Client: Which surface of the target does this nanobody cover? The target is a putative pterin-4-alpha-carbinolamine dehydratase from Sphingomonadales.

Target sequence: MVERLSELDRDEALDGLTEWDWDESRDAISRRFVFADFNEAFGFMTRVALLAEKADHHPEWSNVWNRVDIVLTTHDAGGLSARDIDMAEAIDALVG

Starting nanobody: EVQLVESGGGLVQAGGSLRLSCVASGIKVSQHAWAWYRQPPGNERDWVATIGLFTTKYADSVKGRFTVSRDNAKNTLYLQMNSLEPEDTATYYCWDSLNNIWGQGTLVTVSS

Predicted starting complex, target first:
């Protein structure tokens, strides 16, 4: 069973995710990525898709040309869970 | 907050070379695409080059002469400019496209 992070655990996890913004109203985190062109953006999205399928945890996301916006939250937990933190870390590793 | 500081500009003879630096703070240069622009005297800013995660792109007027790169350890972007021409005279800016932040610019003057 996936549990929503406590306030303390959330704050600790977010200290390590400095590029992700926390949305209190949804208890979700988001990050915007900007690439050189669509080819780079789509390649990144393809790699994120593979990570998401392997983890069985999929982001809310959109793409406009060279920009990818990603939102992570856990619907079954009613907010942010450890699965979102793990996914954010894996995504960050793709960009460096 | 994000800050960008360009340097390395100066006066150089046609055919010469310069390397411009853009030192970033408040953001990692490795995290997204960055660009160099230039503004010739009395003109609009023109795109020069873009460096992404895996791709570099150049304006036709500088292809083969300019090379963009980054040094993640120094958090610095570079623009190597070779075979300079008087038409390359401009103030050169680095641009953080994610936050829409520009540096102060560094002047390059190429004399004939």

Consultant: It covers a strand carrying R32 and V34, the following loop with F35, A36 and D37, and helical residues E40 and V95. Numbering is sequential along each chain, with no antibody scheme. All structures and outcomes here are computed, and none is measured.

In the binder's CDR1, A33 pairs backbone to backbone with target V34. In CDR2, the backbone of L53, F54 and T55 hydrogen-bonds to target E40, and K57 forms a salt bridge with target D37. L98 in CDR3 rests against the strand.

Client: The first trial makes the binder replacements L53K and F54Y. What happens?

Consultant: Predicted binding is greatly reduced, and no reliable pose emerges. L53 lies against target F35 and V95, a nonpolar patch that probably suits a charged lysine poorly. The hydroxyl added at 54, beside target E40, may also matter.

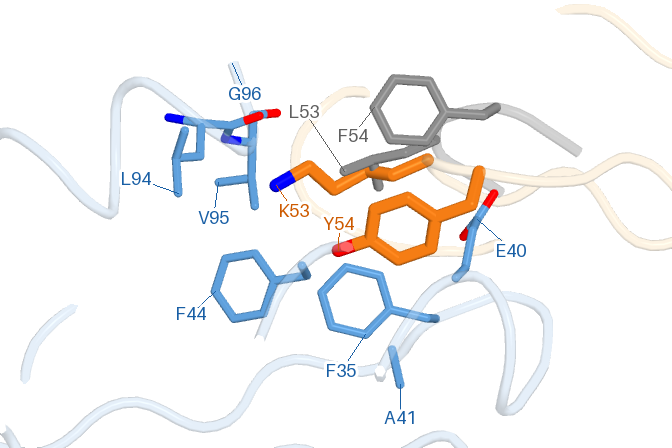
L53K and F54Y overlaid on the earlier pose near target F35, E40 and V95, with old side chains gray, new ones orange and target residues blue. Each close-up shows one of several predicted models, with close polar atoms joined by dashes; the discussion ignores those that don't recur across predictions.

Client: And L53I with F54W?

Consultant: Predicted binding is improved, making this the best design so far. Isoleucine keeps leucine's contacts with target F35 and V95. Tryptophan retains the contacts with target E40 and also reaches F44 and R47, while binder K57 settles against target D37. The larger ring plausibly covers more of the helix, though neither replacement is tested alone.

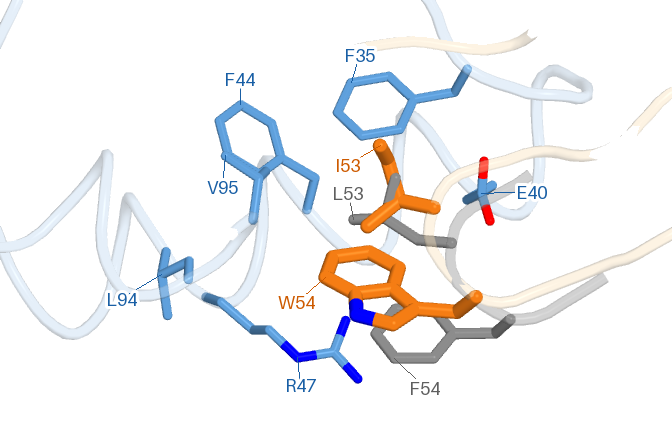
L53I and F54W with target F35, E40, F44, R47 and V95.

Client: Building on that, what about I53V and L98W?

Consultant: They sharply reduce predicted binding, leaving no dependable pose. Valine may be too short to span target F35 and V95, or tryptophan too bulky where leucine meets target R32 and V34.

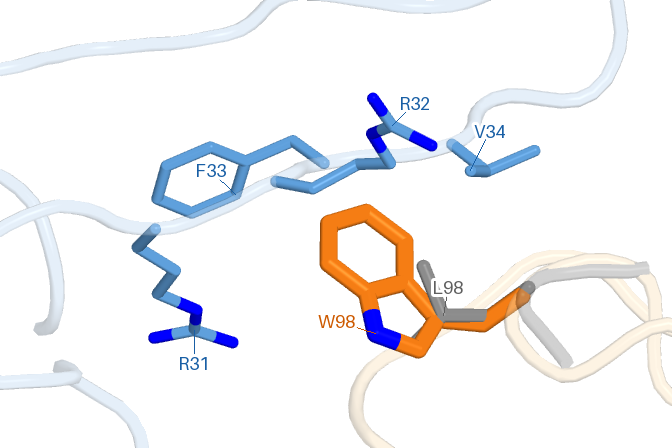
L98W laid onto the earlier pose beside target R32 and V34.

Client: What do S30G, I53F and T55R do?

Consultant: Predicted binding is improved, and all three carry forward into the best design so far. T55 offered only a backbone hydrogen bond to target E40. Arginine keeps it, lies along target D37, N39 and E40, and forms a salt bridge with D37, a sensible match for this acidic patch.

F53 keeps the contacts with target F35 and V95, while G30 gives up a marginal touch on V95. Elsewhere, binder Q31 gains a backbone hydrogen bond to target R31, binder A33 meets target V34 more closely, and binder W54 reaches target F35. The credit cannot be divided among the replacements.

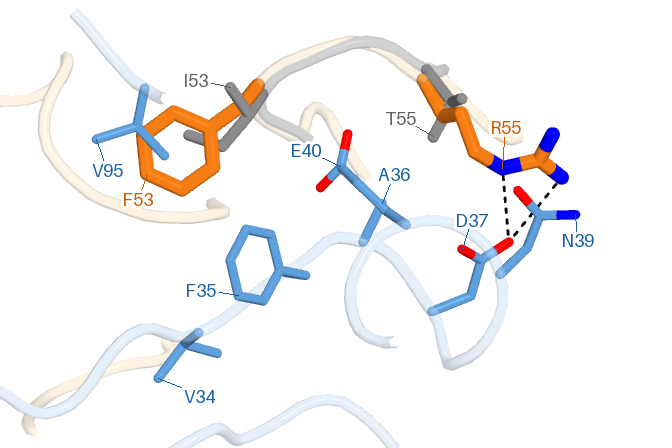
I53F and T55R with target F35, D37, N39, E40 and V95.

Client: Next, A33P, G52R and S97P?

Consultant: Predicted binding is much reduced, with no trustworthy pose. Proline lacks an amide hydrogen and could disrupt the backbone pairing of A33 with target V34. G52 only grazes target A36 and E40, and S97 target V34, but arginine and proline might crowd or distort those loops.

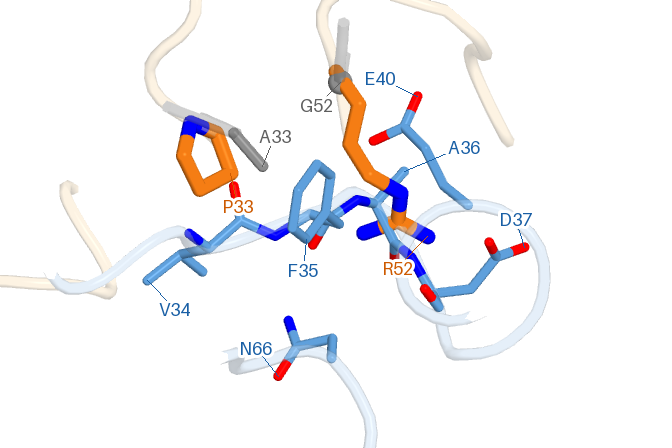
A33P and G52R on the earlier pose near target V34, A36 and E40.

Client: How do R55F, K57Q and S97A fare?

Consultant: They leave predicted binding heavily reduced and the pose uncertain. Neither phenylalanine nor glutamine can supply the salt bridges that R55 and K57 make with target D37, which seems a likelier cause than the small change at 97.

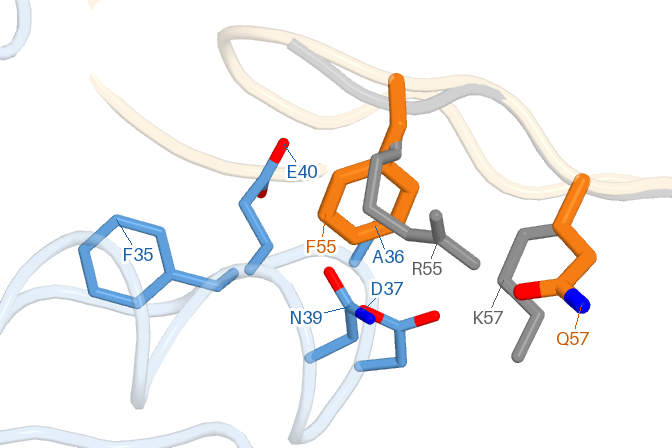
R55F and K57Q superimposed on the earlier pose by target D37, N39 and E40.

Client: What about R55K, K57Y and S97G?

Consultant: Predicted binding is again greatly reduced, and the model cannot place the binder convincingly. Lysine preserves the charge at 55 but lacks arginine's broad, flat end for lying along target D37, N39 and E40. Tyrosine removes the charge at 57, and glycine may loosen CDR3.

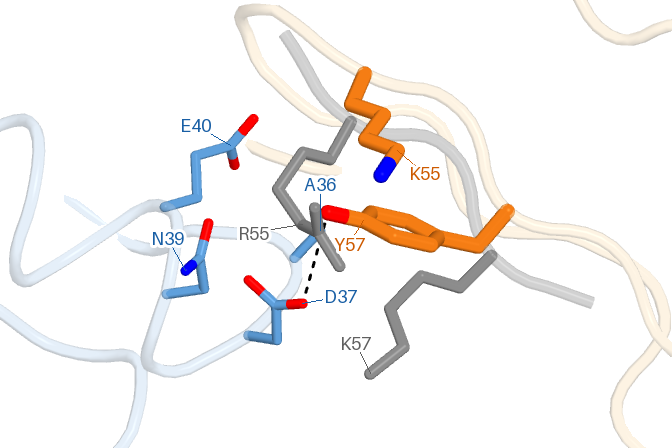
R55K and K57Y beside target A36, D37, N39 and E40.

Client: And F53A with S97Y?

Consultant: Predicted binding is reduced by a wide margin. A53 still touches target F35 and hydrogen-bonds to E40 through its backbone, but no longer reaches V95. Binder W54 also loses V95, and binder A33 and R55 lose packing against target V34 and D37 respectively. Y97 now leans on V34, apparently without compensating. This suggests that bulk at 53 helps seat its neighbors.

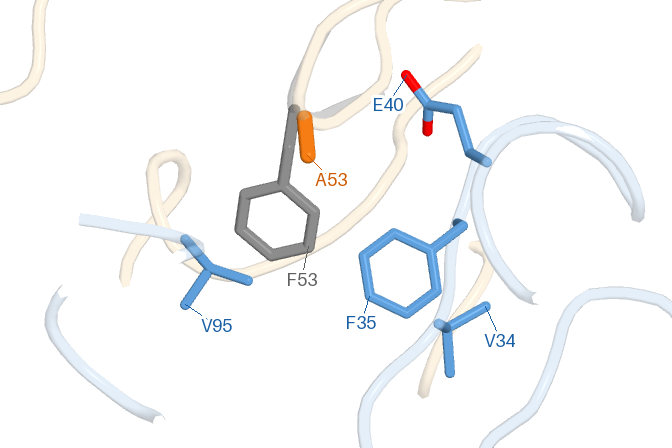
F53A with target V34, F35, E40 and V95.

Client: The next trial combines W54F, R55S and S97F.

Consultant: It greatly reduces predicted binding and yields no credible pose. W54 by now touches target F35, E40, F44 and V95, and a smaller ring would probably cover less. Serine cannot replace arginine's salt bridge to target D37, and the effect of F97 is unclear.

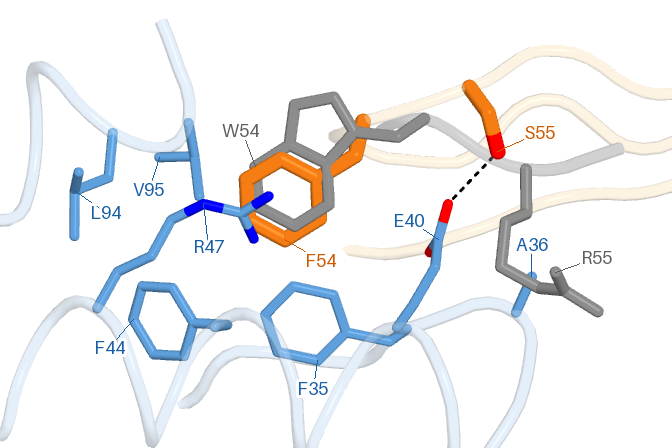
W54F and R55S near target F35, E40, F44 and V95.

Client: What follows from K57E and L98Y?

Consultant: Predicted binding is steeply reduced. The salt bridge from 57 gives way to a negative charge close to target D37, so repulsion is the likely explanation. Y98 touches target R32 and V34 as leucine did, though binder Q31 loses its backbone hydrogen bond to target R31.

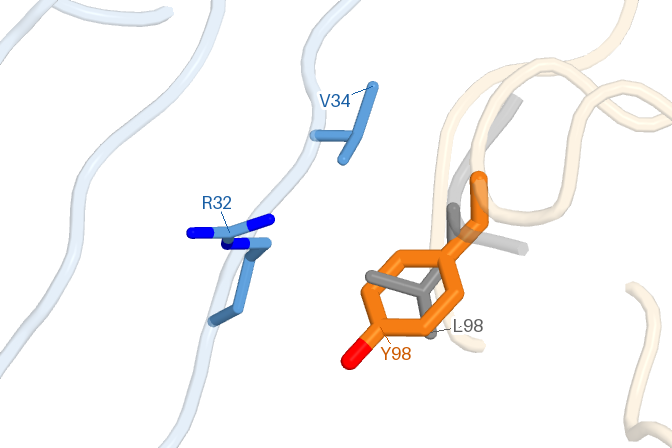
L98Y against target R32 and V34.

Client: And R55G together with K57D?

Consultant: Here too predicted binding is far reduced, with no settled pose. Both salt bridges to target D37 become impossible, and the new aspartate would presumably repel it.

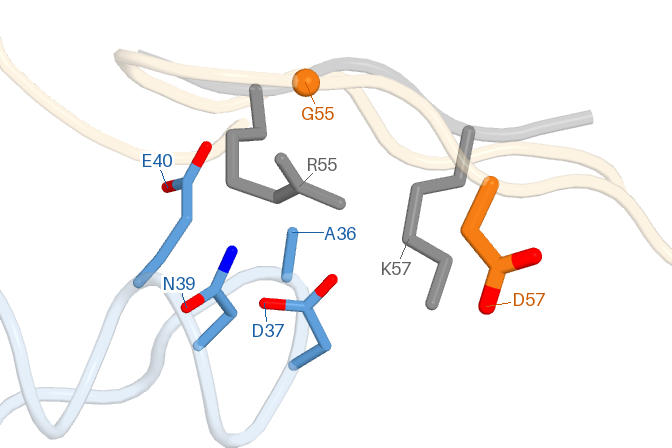
R55G and K57D near target D37, N39 and E40.

Client: What about K28S, G52L and R55I?

Consultant: The result is strongly reduced predicted binding and an unresolved pose. K28 only brushes target T18 and E19, so it appears to have little to lose. More plausibly, leucine crowds target A36 and E40, or isoleucine fails to replace arginine's pairing with D37.

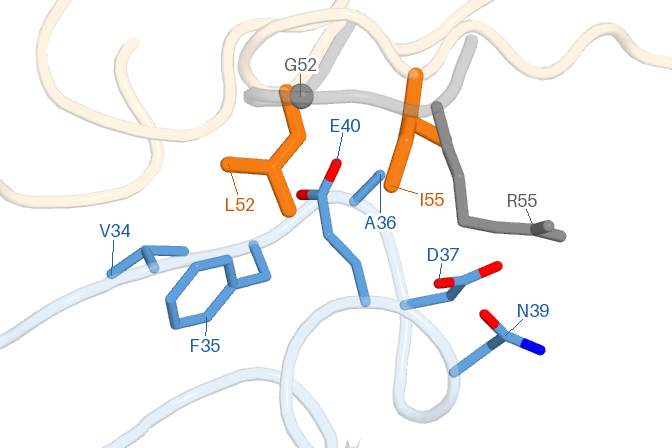
G52L and R55I placed on the earlier pose near target A36, D37 and E40.

Client: How about A33Y, W54F and L98A?

Consultant: Predicted binding is greatly reduced, without a reliable placement. Tyrosine may not fit where A33 sits close against target V34 and F35. The other replacements shrink side chains that cover target F44 and V95, at 54, and R32 and V34, at 98.

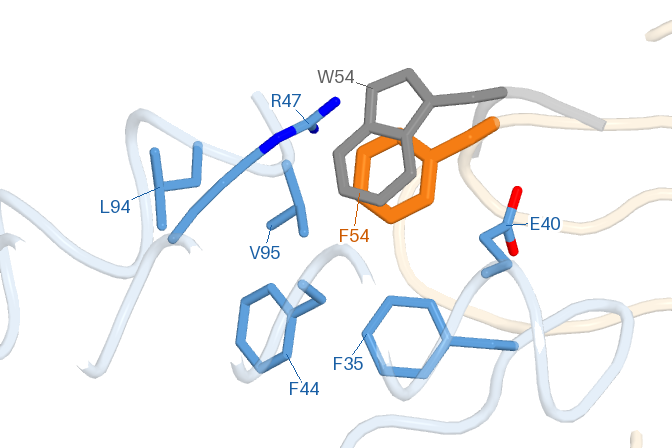
W54F laid onto the earlier pose by target F35, F44 and V95.

Client: Within CDR1, what do Q31Y and A33F do?

Consultant: They reduce predicted binding severely, and no firm pose is found. Binder Q31 rests on target E19 and hydrogen-bonds to target R31, an arrangement tyrosine may not reproduce. A ring at 33 could also push the paired backbones apart.

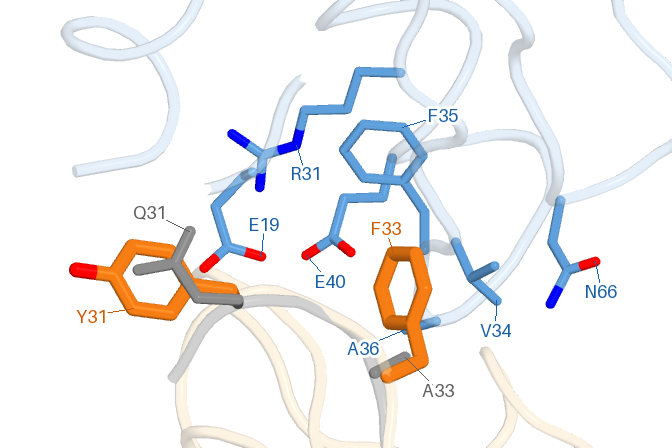
Q31Y and A33F overlaid on the earlier pose near target E19, R31, V34 and F35.

Client: And F53G with R55L?

Consultant: Predicted binding is much reduced, and the pose is undetermined. Glycine leaves no side chain to cover target F35 and V95, while leucine brings no charge to D37. Either loss could be responsible.

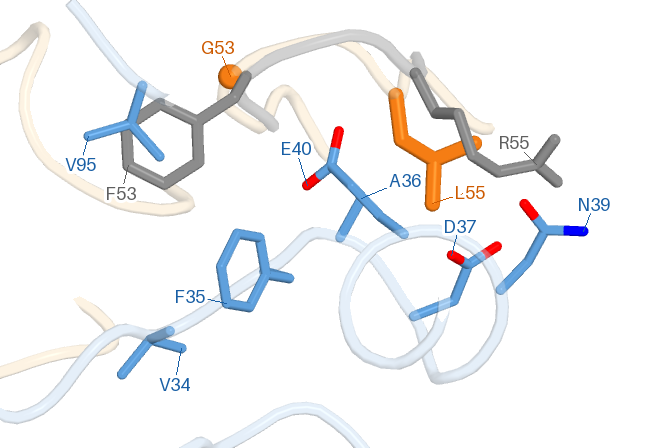
F53G and R55L on the earlier pose beside target F35, D37 and V95.

Client: What happens with R55K, S97V and L98K?

Consultant: Predicted binding is substantially reduced, with no convincing pose. Lysine at 98 would put a positive charge near target R32, where leucine offered nonpolar contact. R55K again comes with other replacements, so whether lysine alone could serve at 55 remains open.

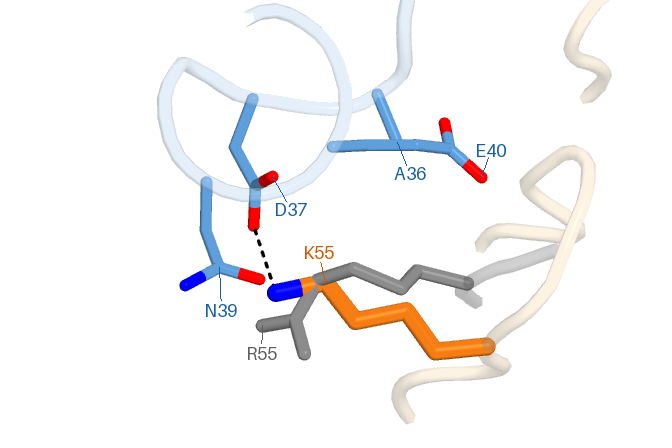
R55K beside target D37, N39 and E40.

Client: And Q31A, G52S and F53V?

Consultant: Predicted binding is greatly reduced, and the binder shifts. A31 loses its hydrogen bonds to target R31, and V53 keeps target V95 but loses F35. S52 gains contact with target A36 and a hydrogen bond to E40, yet binder A33, W54 and K57 lose packing against target V34, V95 and D37 respectively. A new hydrogen bond apparently cannot offset a loosened interface.

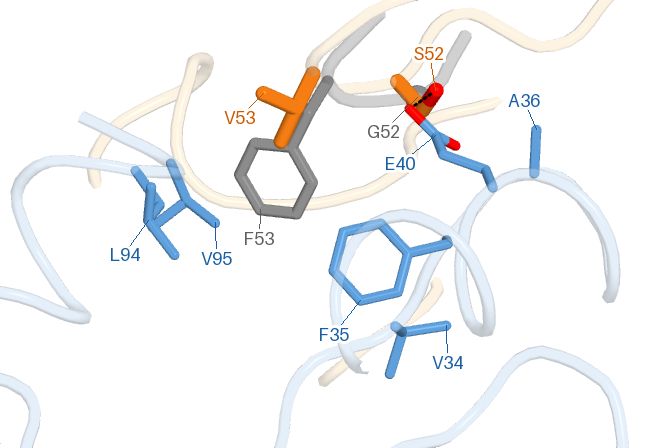
G52S and F53V with target F35, A36, E40 and V95.

Client: Which design is best overall?

Consultant: The one from the fourth trial, carrying S30G, L53F, F54W and T55R relative to the start. Its predicted binding is greatly improved over the starting nanobody, although the modelled interface is only moderately confident.

Final nanobody: EVQLVESGGGLVQAGGSLRLSCVASGIKVGQHAWAWYRQPPGNERDWVATIGFWRTKYADSVKGRFTVSRDNAKNTLYLQMNSLEPEDTATYYCWDSLNNIWGQGTLVTVSS

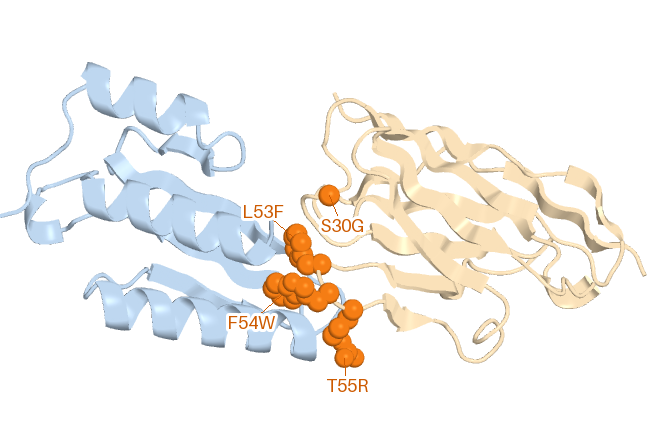
The final complex, with the target pale blue, the binder pale orange and side chains differing from the start as orange spheres.

Client: So what does this target want from a binder?

Consultant: The predictions favor a CDR2 that pairs nonpolar bulk with positive charge. Binder 53 suits a sizeable hydrophobic side chain over target F35 and V95, and 54 a tryptophan extending to F44. Arginine at 55 and lysine at 57 face target D37, while the backbone from 53 to 55 hydrogen-bonds to E40. Along the strand, they favor a small alanine at binder 33 against target V34, glutamine at binder 31 bonding to target R31, and leucine at 98.

Since replacements always come in groups, each warning is an inference. The predictions argue against small or charged residues at 53, neutral or acidic ones at 55 and 57, rings or proline at 33, and any side chain added at 52.